Fitting a minibinder to a sesame hydroquinone glucosyltransferase

The starting design is an 82-residue minibinder that sits against its target mainly through its first helix and first strand. The target is hydroquinone glucosyltransferase from Sesamum, possibly just one domain of it. All structures and effects on binding described here are computed rather than measured, and may be mistaken.

Target sequence: MEATQRSQRPHHIALLPPPTFLGHLIPFIELAKKLVFHHNCTITLIIPDDGSSMKTQKSLLQGLPTTVNTVFLPPVSTDDLPEKASAELLVSVRLTRSFPALRDALTSLKELGTPAAILVVDLFAIDAIDIAKQFGIPAYFSM

Starting binder: MSEEVKKFYKHIKDKAKEYIKEAGDKGEDVVVIFLIDSEDSEYFKEQKKLILEFHDELKKFAKEKYGKKGVLFFFFFYLSLN

Co-folded model of the target and the binder:
Amino acid sequence: MEATQRSQRPHHIALLPPPTFLGHLIPFIELAKKLVFHHNCTITLIIPDDGSSMKTQKSLLQGLPTTVNTVFLPPVSTDDLPEKASAELLVSVRLTRSFPALRDALTSLKELGTPAAILVVDLFAIDAIDIAKQFGIPAYFSM
Amino acid sequence: MSEEVKKFYKHIKDKAKEYIKEAGDKGEDVVVIFLIDSEDSEYFKEQKKLILEFHDELKKFAKEKYGKKGVLFFFFFYLSLN
Repeated sequence: MEATQRSQRPHHIALLPPPTFLGHLIPFIELAKKLVFHHNCTITLIIPDDGSSMKTQKSLLQGLPTTVNTVFLPPVSTDDLPEKASAELLVSVRLTRSFPALRDALTSLKELGTPAAILVVDLFAIDAIDIAKQFGIPAYFSM
Repeated sequence: MSEEVKKFYKHIKDKAKEYIKEAGDKGEDVVVIFLIDSEDSEYFKEQKKLILEFHDELKKFAKEKYGKKGVLFFFFFYLSLN
């Protein structure tokens, strides 16, 4: 297959906020804006299911630059969890159950010719570094 | 806090240290990005405390294992829109 592409092409960066708390999404939106504005990057913001309707999240994502792509991962079941399951357990379970869809999203980027050069994960989504390893891409974490 | 929640945070810390160790063993850098609310939001109060404690823990771990190489720390400030 064709060798290395030239380093002057804009880097595509995948961002993975955790499947919890709206407030964790907002910092990732701001990070996406800074990366596009200051570093000539293109972005895919991968948003896992957090159990909500996603209406507020979709509203916050309106007005982002066209260089920021958003992908909403499909819902996953948590029906097997206790009613008193902690937010932390829900995060862990929703993230882990979303790994097949996360892999599909990263694969789709490769097929489109815009493979992710890095995956930036929220601390609460740190288990996704295993997925980045499967794709041979570095993972950075955000706190 | 419950044992379930303690287990979650222990797992996160262990995973981060494992990743830093793996990168350090390969001579690679690990980038840690801090997204810090520029306002003292009640919404992030507990998580900000966790982040600062974990930041100190990661710095100590990296220094003890690798001197000061292998971990890059970047700080970003933002205004809460919520």

On the binder's first helix, F8, Y9 and I12 gather around target F124, while K15 and E22 form salt bridges with target D130 and K133. The first strand hydrogen-bonds, backbone to backbone, with target F141 and M143. The second helix reaches target G23, L123 and M143, and the second strand lies against target P27, E30, L31 and K34.

Each candidate carries one or more binder mutations and is compared with the template, meaning the best design so far.

1. What does V32→I do in the first strand? It comes out about level in the prediction, so the template stays. Valine touches target F141 and M143, whereas isoleucine keeps only F141. Both are β-branched and suit a strand, and the extra carbon brings no evident benefit.

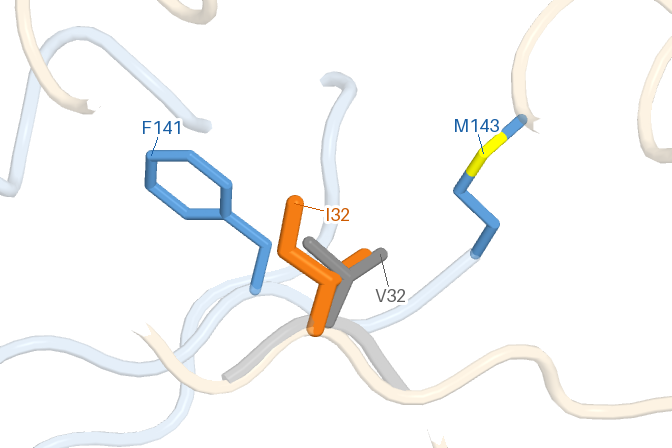
V32→I beside target F141 and M143, with the old side chain gray, the new one orange and target residues blue. In every panel, a dashed line is a polar contact in that particular model; the text goes by what most predictions agree on, which may be fewer bonds.

2. How does D37→L fare, further along that strand? This candidate comes out ahead in the prediction and becomes the template. Aspartate has no steady partner, but leucine rests against target P27, whose nonpolar ring probably suits it better than a charged group. The second strand's contacts also change: binder L79 picks up target P27, E30 and K34, while F76 lets go of target L31 and K34, and Y78 of P27.

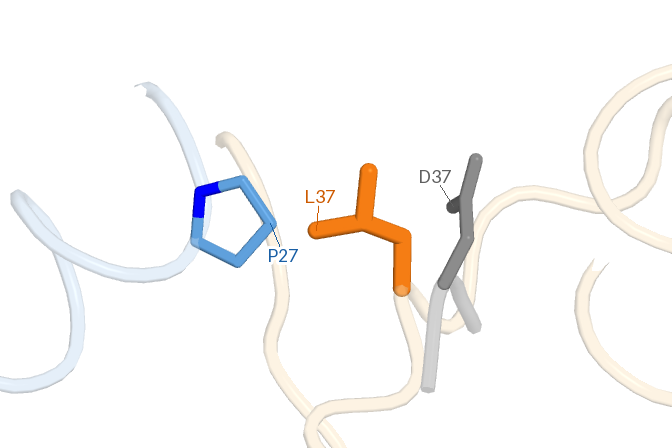
D37→L with target P27.

3. What about Y9→H/L50→A, one in each helix? The pair falls far behind in the prediction. In the template, Y9 hydrogen-bonds to target E88 and lies against F124, while L50 grazes target M143. Both replacements are smaller and may leave nonpolar surface uncovered, but the candidate cannot be placed reliably on the target, and neither mutation can be singled out.

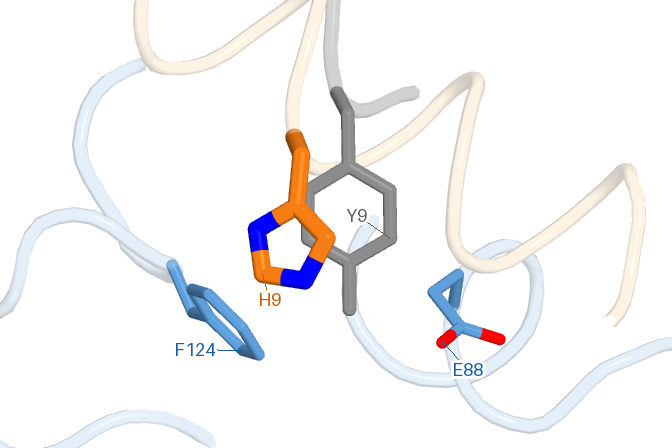
Y9→H near target E88 and F124, with the variant laid onto the earlier design's pose.

4. Where does E22→K/L79→F leave the design? Far behind the template, according to the prediction. Lysine puts a positive charge where E22 pairs with target K133, and phenylalanine puts a rigid ring where L79 fits against target P27, E30 and K34. Repulsion or crowding could be responsible, though no dependable pose emerges to show either.

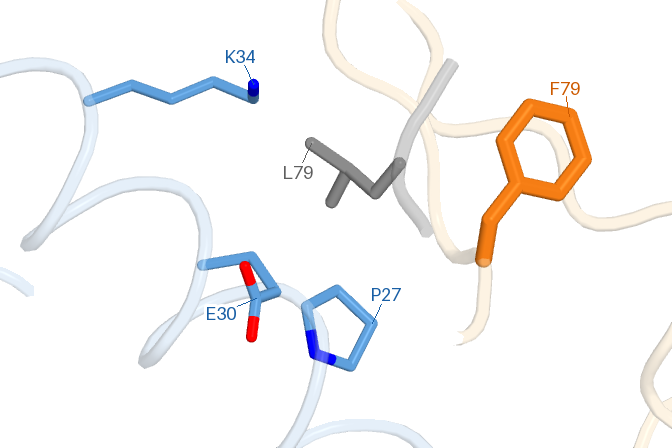
L79→F with target P27, E30 and K34.

5. How does I12→V/F34→M compare? The prediction puts it behind. The shorter valine keeps target L123 and I126 but loses F124, while methionine settles against target M143, which F34 only brushes. The backbone hydrogen bond from binder V31 to target F141 also disappears. These losses may outweigh the closer methionine contact, though the mutations' separate effects are unknown.

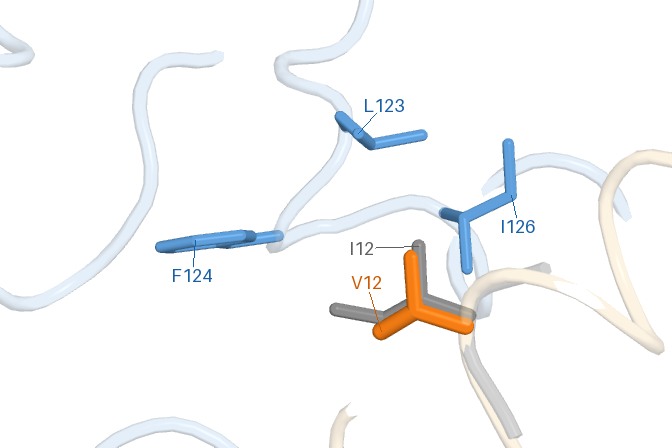
I12→V with target L123, F124 and I126.

6. What happens when V32→I is made with L37 present? This time it comes out behind in the prediction. Either side chain touches target F141, but neighboring binder V31 loses its backbone bond to that residue. Binder K15 and Y19 also part from target I129 and K133, respectively. In this setting, the added bulk may disturb how strand and helix sit together.

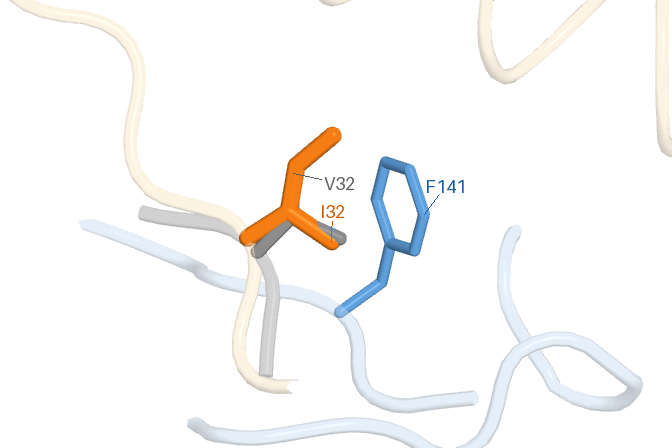
V32→I with target F141.

7. What comes of F54→W/L79→M, in the second helix and second strand? The candidate lands far behind in the prediction. Tryptophan touches target L123 just as phenylalanine does, but methionine holds none of leucine's contacts with target P27, E30 and K34. Losing that patch is a plausible cause, despite new contacts from binder F44 and Q47, although the larger tryptophan may share the blame.

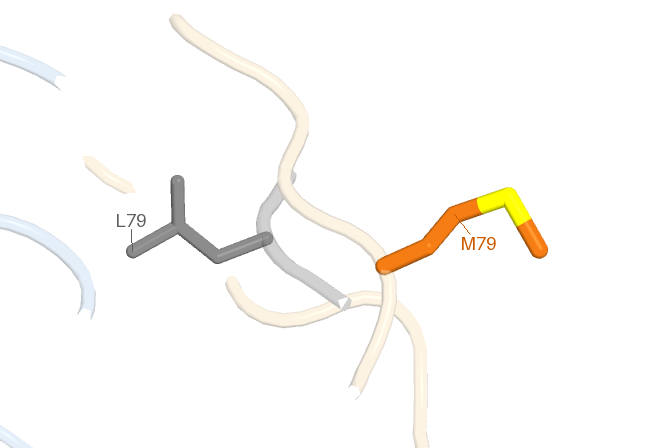
L79→M, with the old binder laid onto the new pose and no target residue close enough to draw.

8. How do the helices take F8→W/F54→M? In the prediction, this combination trails by a wide margin. The template's F8 nestles among target E88, V91 and F124, and its F54 covers target L123. Tryptophan may be too large for the first site, or methionine too flexible for the second, but the candidate's placement is too uncertain to tell.

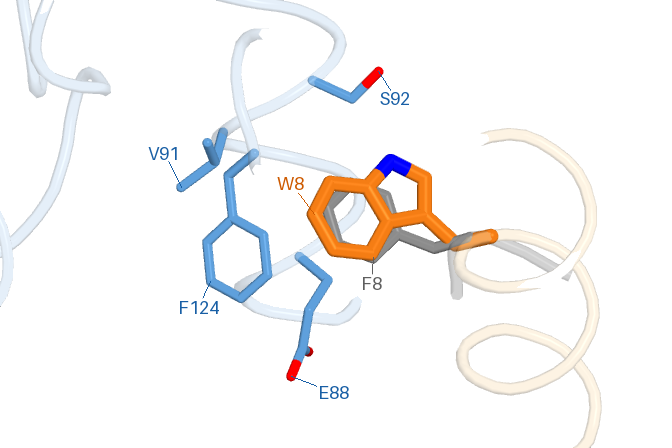
F8→W with target E88, V91, S92 and F124.

9. What is the effect of S38→K/F77→L, in a loop and the second strand? It moves ahead in the prediction, and both mutations pass into the template. Position 38 has no steady target contact before or after, and L77 only skims target L31. Elsewhere, binder V30 now meets target F141, and the backbone of I33 gains a hydrogen bond to target S142. The benefit may come indirectly from a better-seated first strand, and it cannot be assigned to either mutation alone.

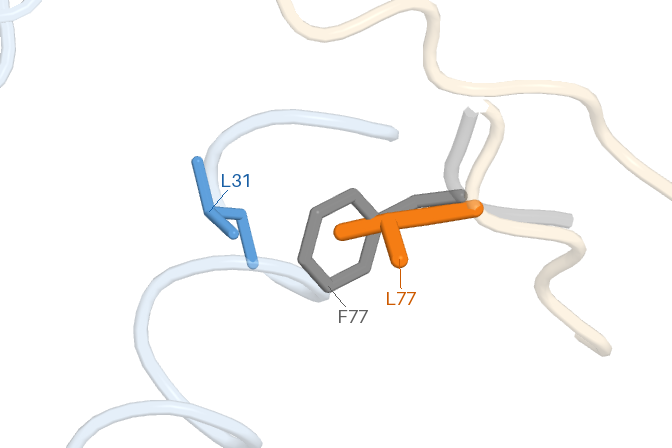
F77→L with target L31.

10. Does I51→L matter in the second helix? It does, coming out far behind in the prediction. Isoleucine sits firmly on target M143, whereas leucine makes only glancing contact with target L123, F124 and M143. Neighboring binder L50 loses M143 too. The two side chains are isomers, so the position of the branch seems to matter to this packing.

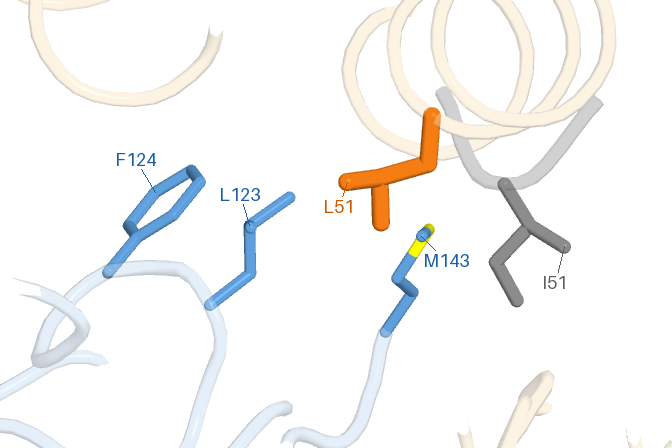
I51→L with target L123, F124 and M143.

11. What follows from F8→Y/I12→L in the first helix? The prediction leaves this pair far behind. Tyrosine keeps target E88 and F124 but trades nonpolar V91 for S92, and leucine keeps target L123 and F124 but loses I126. Binder Y9 gains a hydrogen bond to target E88, which apparently does not make up for the altered nonpolar fit. Either mutation could contribute.

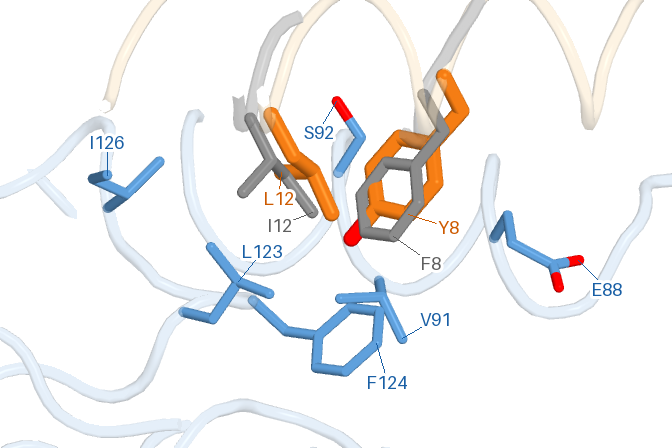
F8→Y/I12→L with target E88, V91, S92, L123, F124 and I126.

12. How does L37→Q turn out? Glutamine drops the design far behind in the prediction. Leucine's contact with target P27 gives way to faint touches on G23 and P27, and binder V30 and V31 lose their hold on target F141. With leucine favored over both aspartate and glutamine, this site appears to prefer a nonpolar side chain.

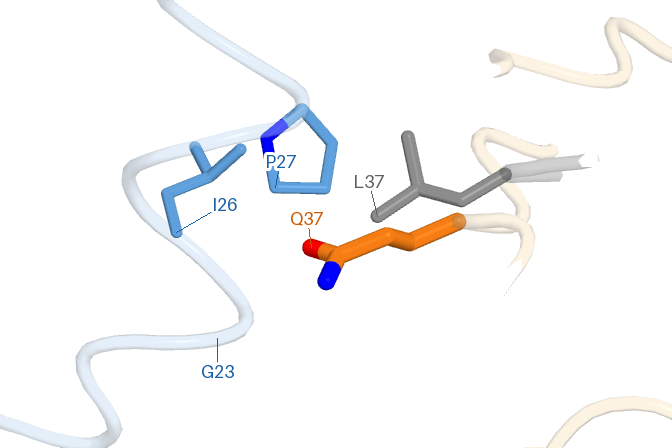
L37→Q with target G23, I26 and P27.

13. And F34→L, in the middle of the first strand? It comes out far behind in the prediction. Both residues touch target M143, so that contact does not explain the gap. However, binder Y19 loses its packing against target A139, V30 against F141, and L50 against M143. The ring may help support the surrounding binder structure, which would also fit the result for the methionine in candidate 5.

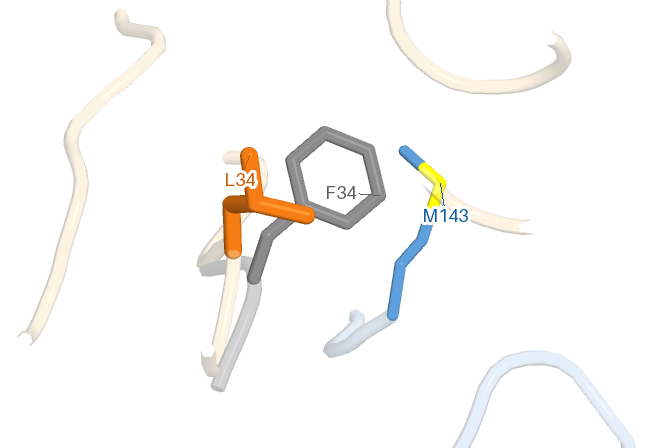
F34→L with target M143.

14. What does the neighboring I33→R bring? A large step behind in the prediction. The backbone of I33 hydrogen-bonds to target F141, S142 and M143, but with arginine the binder shifts and the residue scarcely reaches M143. Binder V31 also loses its backbone bond. Arginine has the same backbone groups, so its long, charged side chain probably prevents the strands from lining up.

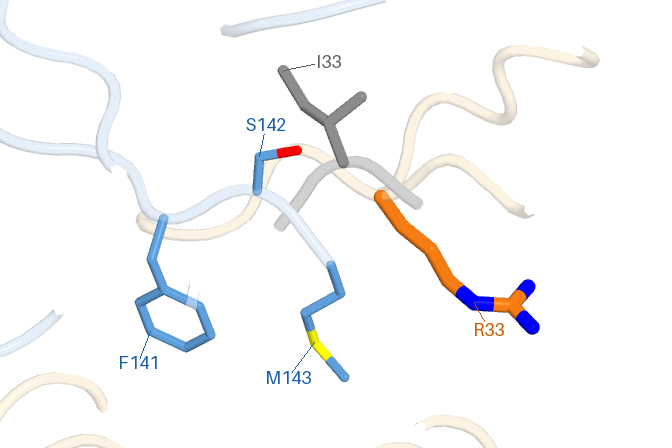
I33→R with target F141, S142 and M143.

15. Where does F44→A, in the second helix, place the design? Ahead in the prediction, making this the new template. F44 touches target G23 in the starting design but has no steady contact by this stage, and alanine has none either. Binder L35 meanwhile trades target F28 for side-chain contact with M143. Alanine favors helices, and removing the ring may let the binder settle, but the contacts offer no clear explanation.

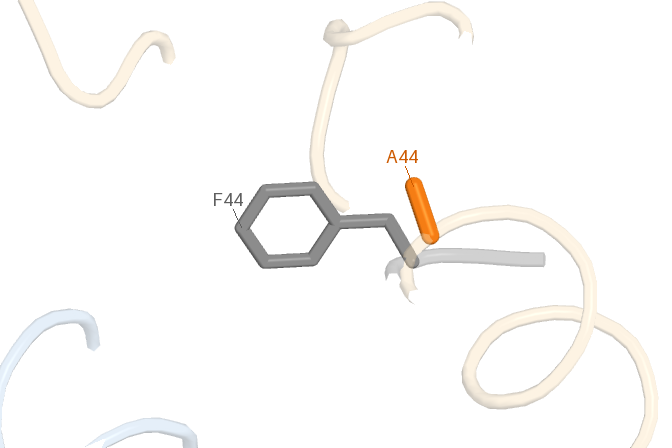
F44→A, with no target residue close enough to draw.

16. What does I12→L do by itself? The candidate finishes far behind in the prediction. Leucine touches target L123 and F124 just as isoleucine does. The losses lie elsewhere: hydrogen bonds from binder I33 to target S142 and from Y43 to target G23, along with L35's packing on target M143. A change of shape here may be felt across the interface, and no candidate that replaces I12 matches its template.

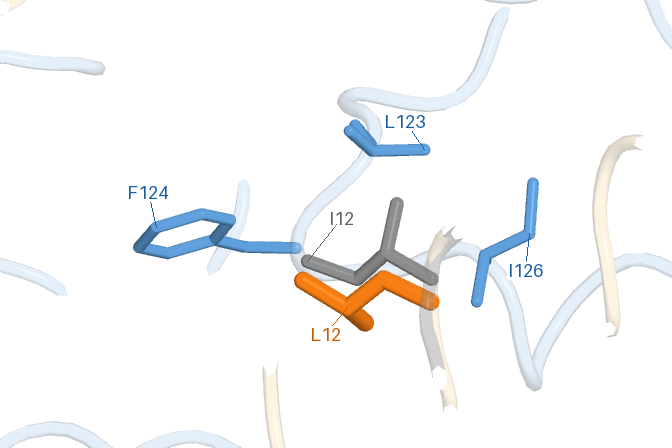
I12→L with target L123, F124 and I126.

17. How does E39→D/Q47→E perform, in a loop and the second helix? The prediction has it far behind. Position 39 has no steady target contact in either form, while E47 hydrogen-bonds to target H24, which glutamine only grazes. Yet binder I33 loses its bond to target S142, and L35 moves its packing from target M143 to S142. The new polar contact may come at the strand's expense, though neither mutation is tested alone.

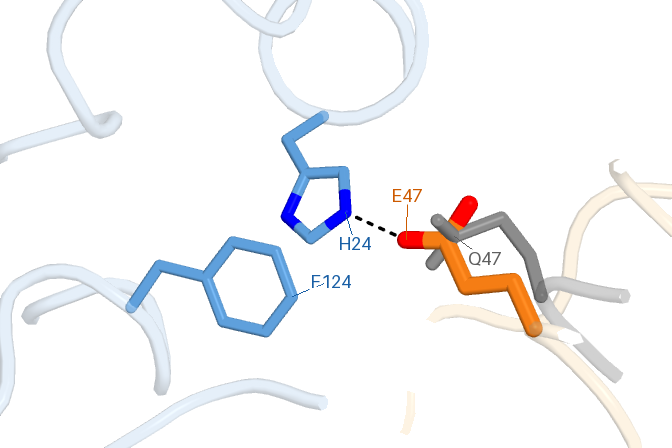
Q47→E near target H24 and F124, with the old binder laid onto the new pose.

18. What does V32→I do in the current template? Here it comes out far behind in the prediction. Contact with target F141 remains, but binder K15 loses its packing on target D127 and I129, and Y19 on target A139. The same mutation has gone from level to behind to far behind, suggesting that tolerance of the extra carbon depends on the rest of the binder.

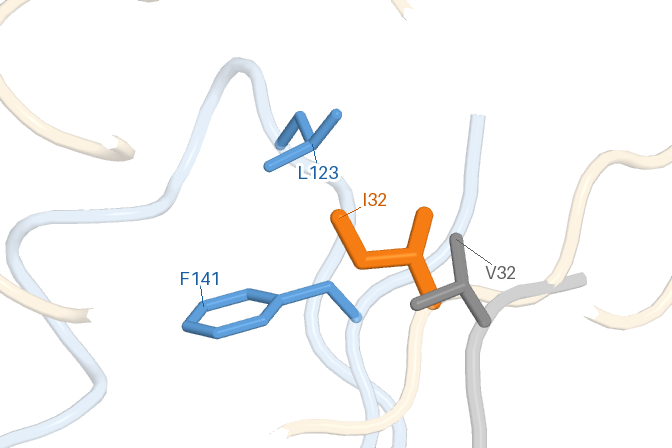
V32→I with target L123 and F141.

The best design overall is candidate 15, which carries D37→L/S38→K/F44→A/F77→L. It comes out far ahead of the starting design in the prediction, and its interface is modelled with confidence.

Final binder: MSEEVKKFYKHIKDKAKEYIKEAGDKGEDVVVIFLILKEDSEYAKEQKKLILEFHDELKKFAKEKYGKKGVLFFFFLYLSLN

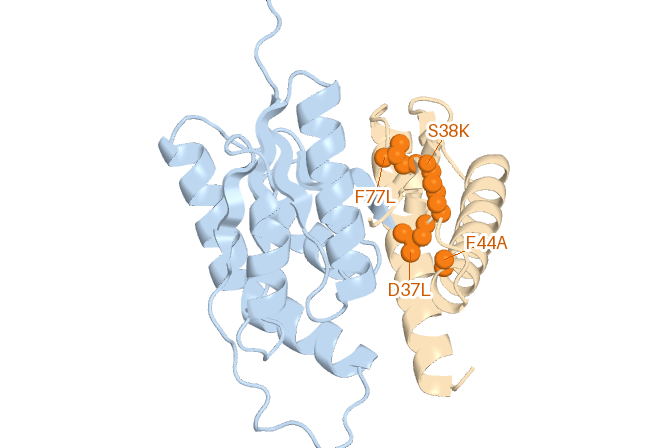
The whole final complex, with the target pale blue, the binder pale orange and side chains that differ from the start as orange spheres.

For this target, the predictions favor a binder strand that pairs with target F141 to M143 through the backbones of V31, I33 and L35. Its side chains do best nonpolar and closely sized: valine at 32, isoleucine at 33, phenylalanine at 34, and leucine at 37, where it can reach target P27. Binder I12 and I51 are favored as isoleucines, against target L123 and F124 and against M143, respectively.

The modelled interface also rests on aromatic F8 and Y9 by target F124, Y19 by F141, F54 by L123, and leucine at 79 across target P27, E30 and K34. Binder K15 and E22 supply charges opposite to target D130 and K133. Support for these positions is less direct, since they are changed only in pairs or not at all.

The predictions disfavor polar or charged residues at binder position 37, arginine at 33, and seemingly mild swaps among nonpolar residues at 12, 32, 34 and 51. Away from steady contact, they leave room for smaller side chains, such as alanine at 44. They tend to favor designs that keep the strand pairing and its surrounding packing intact, even over those that add a hydrogen bond elsewhere.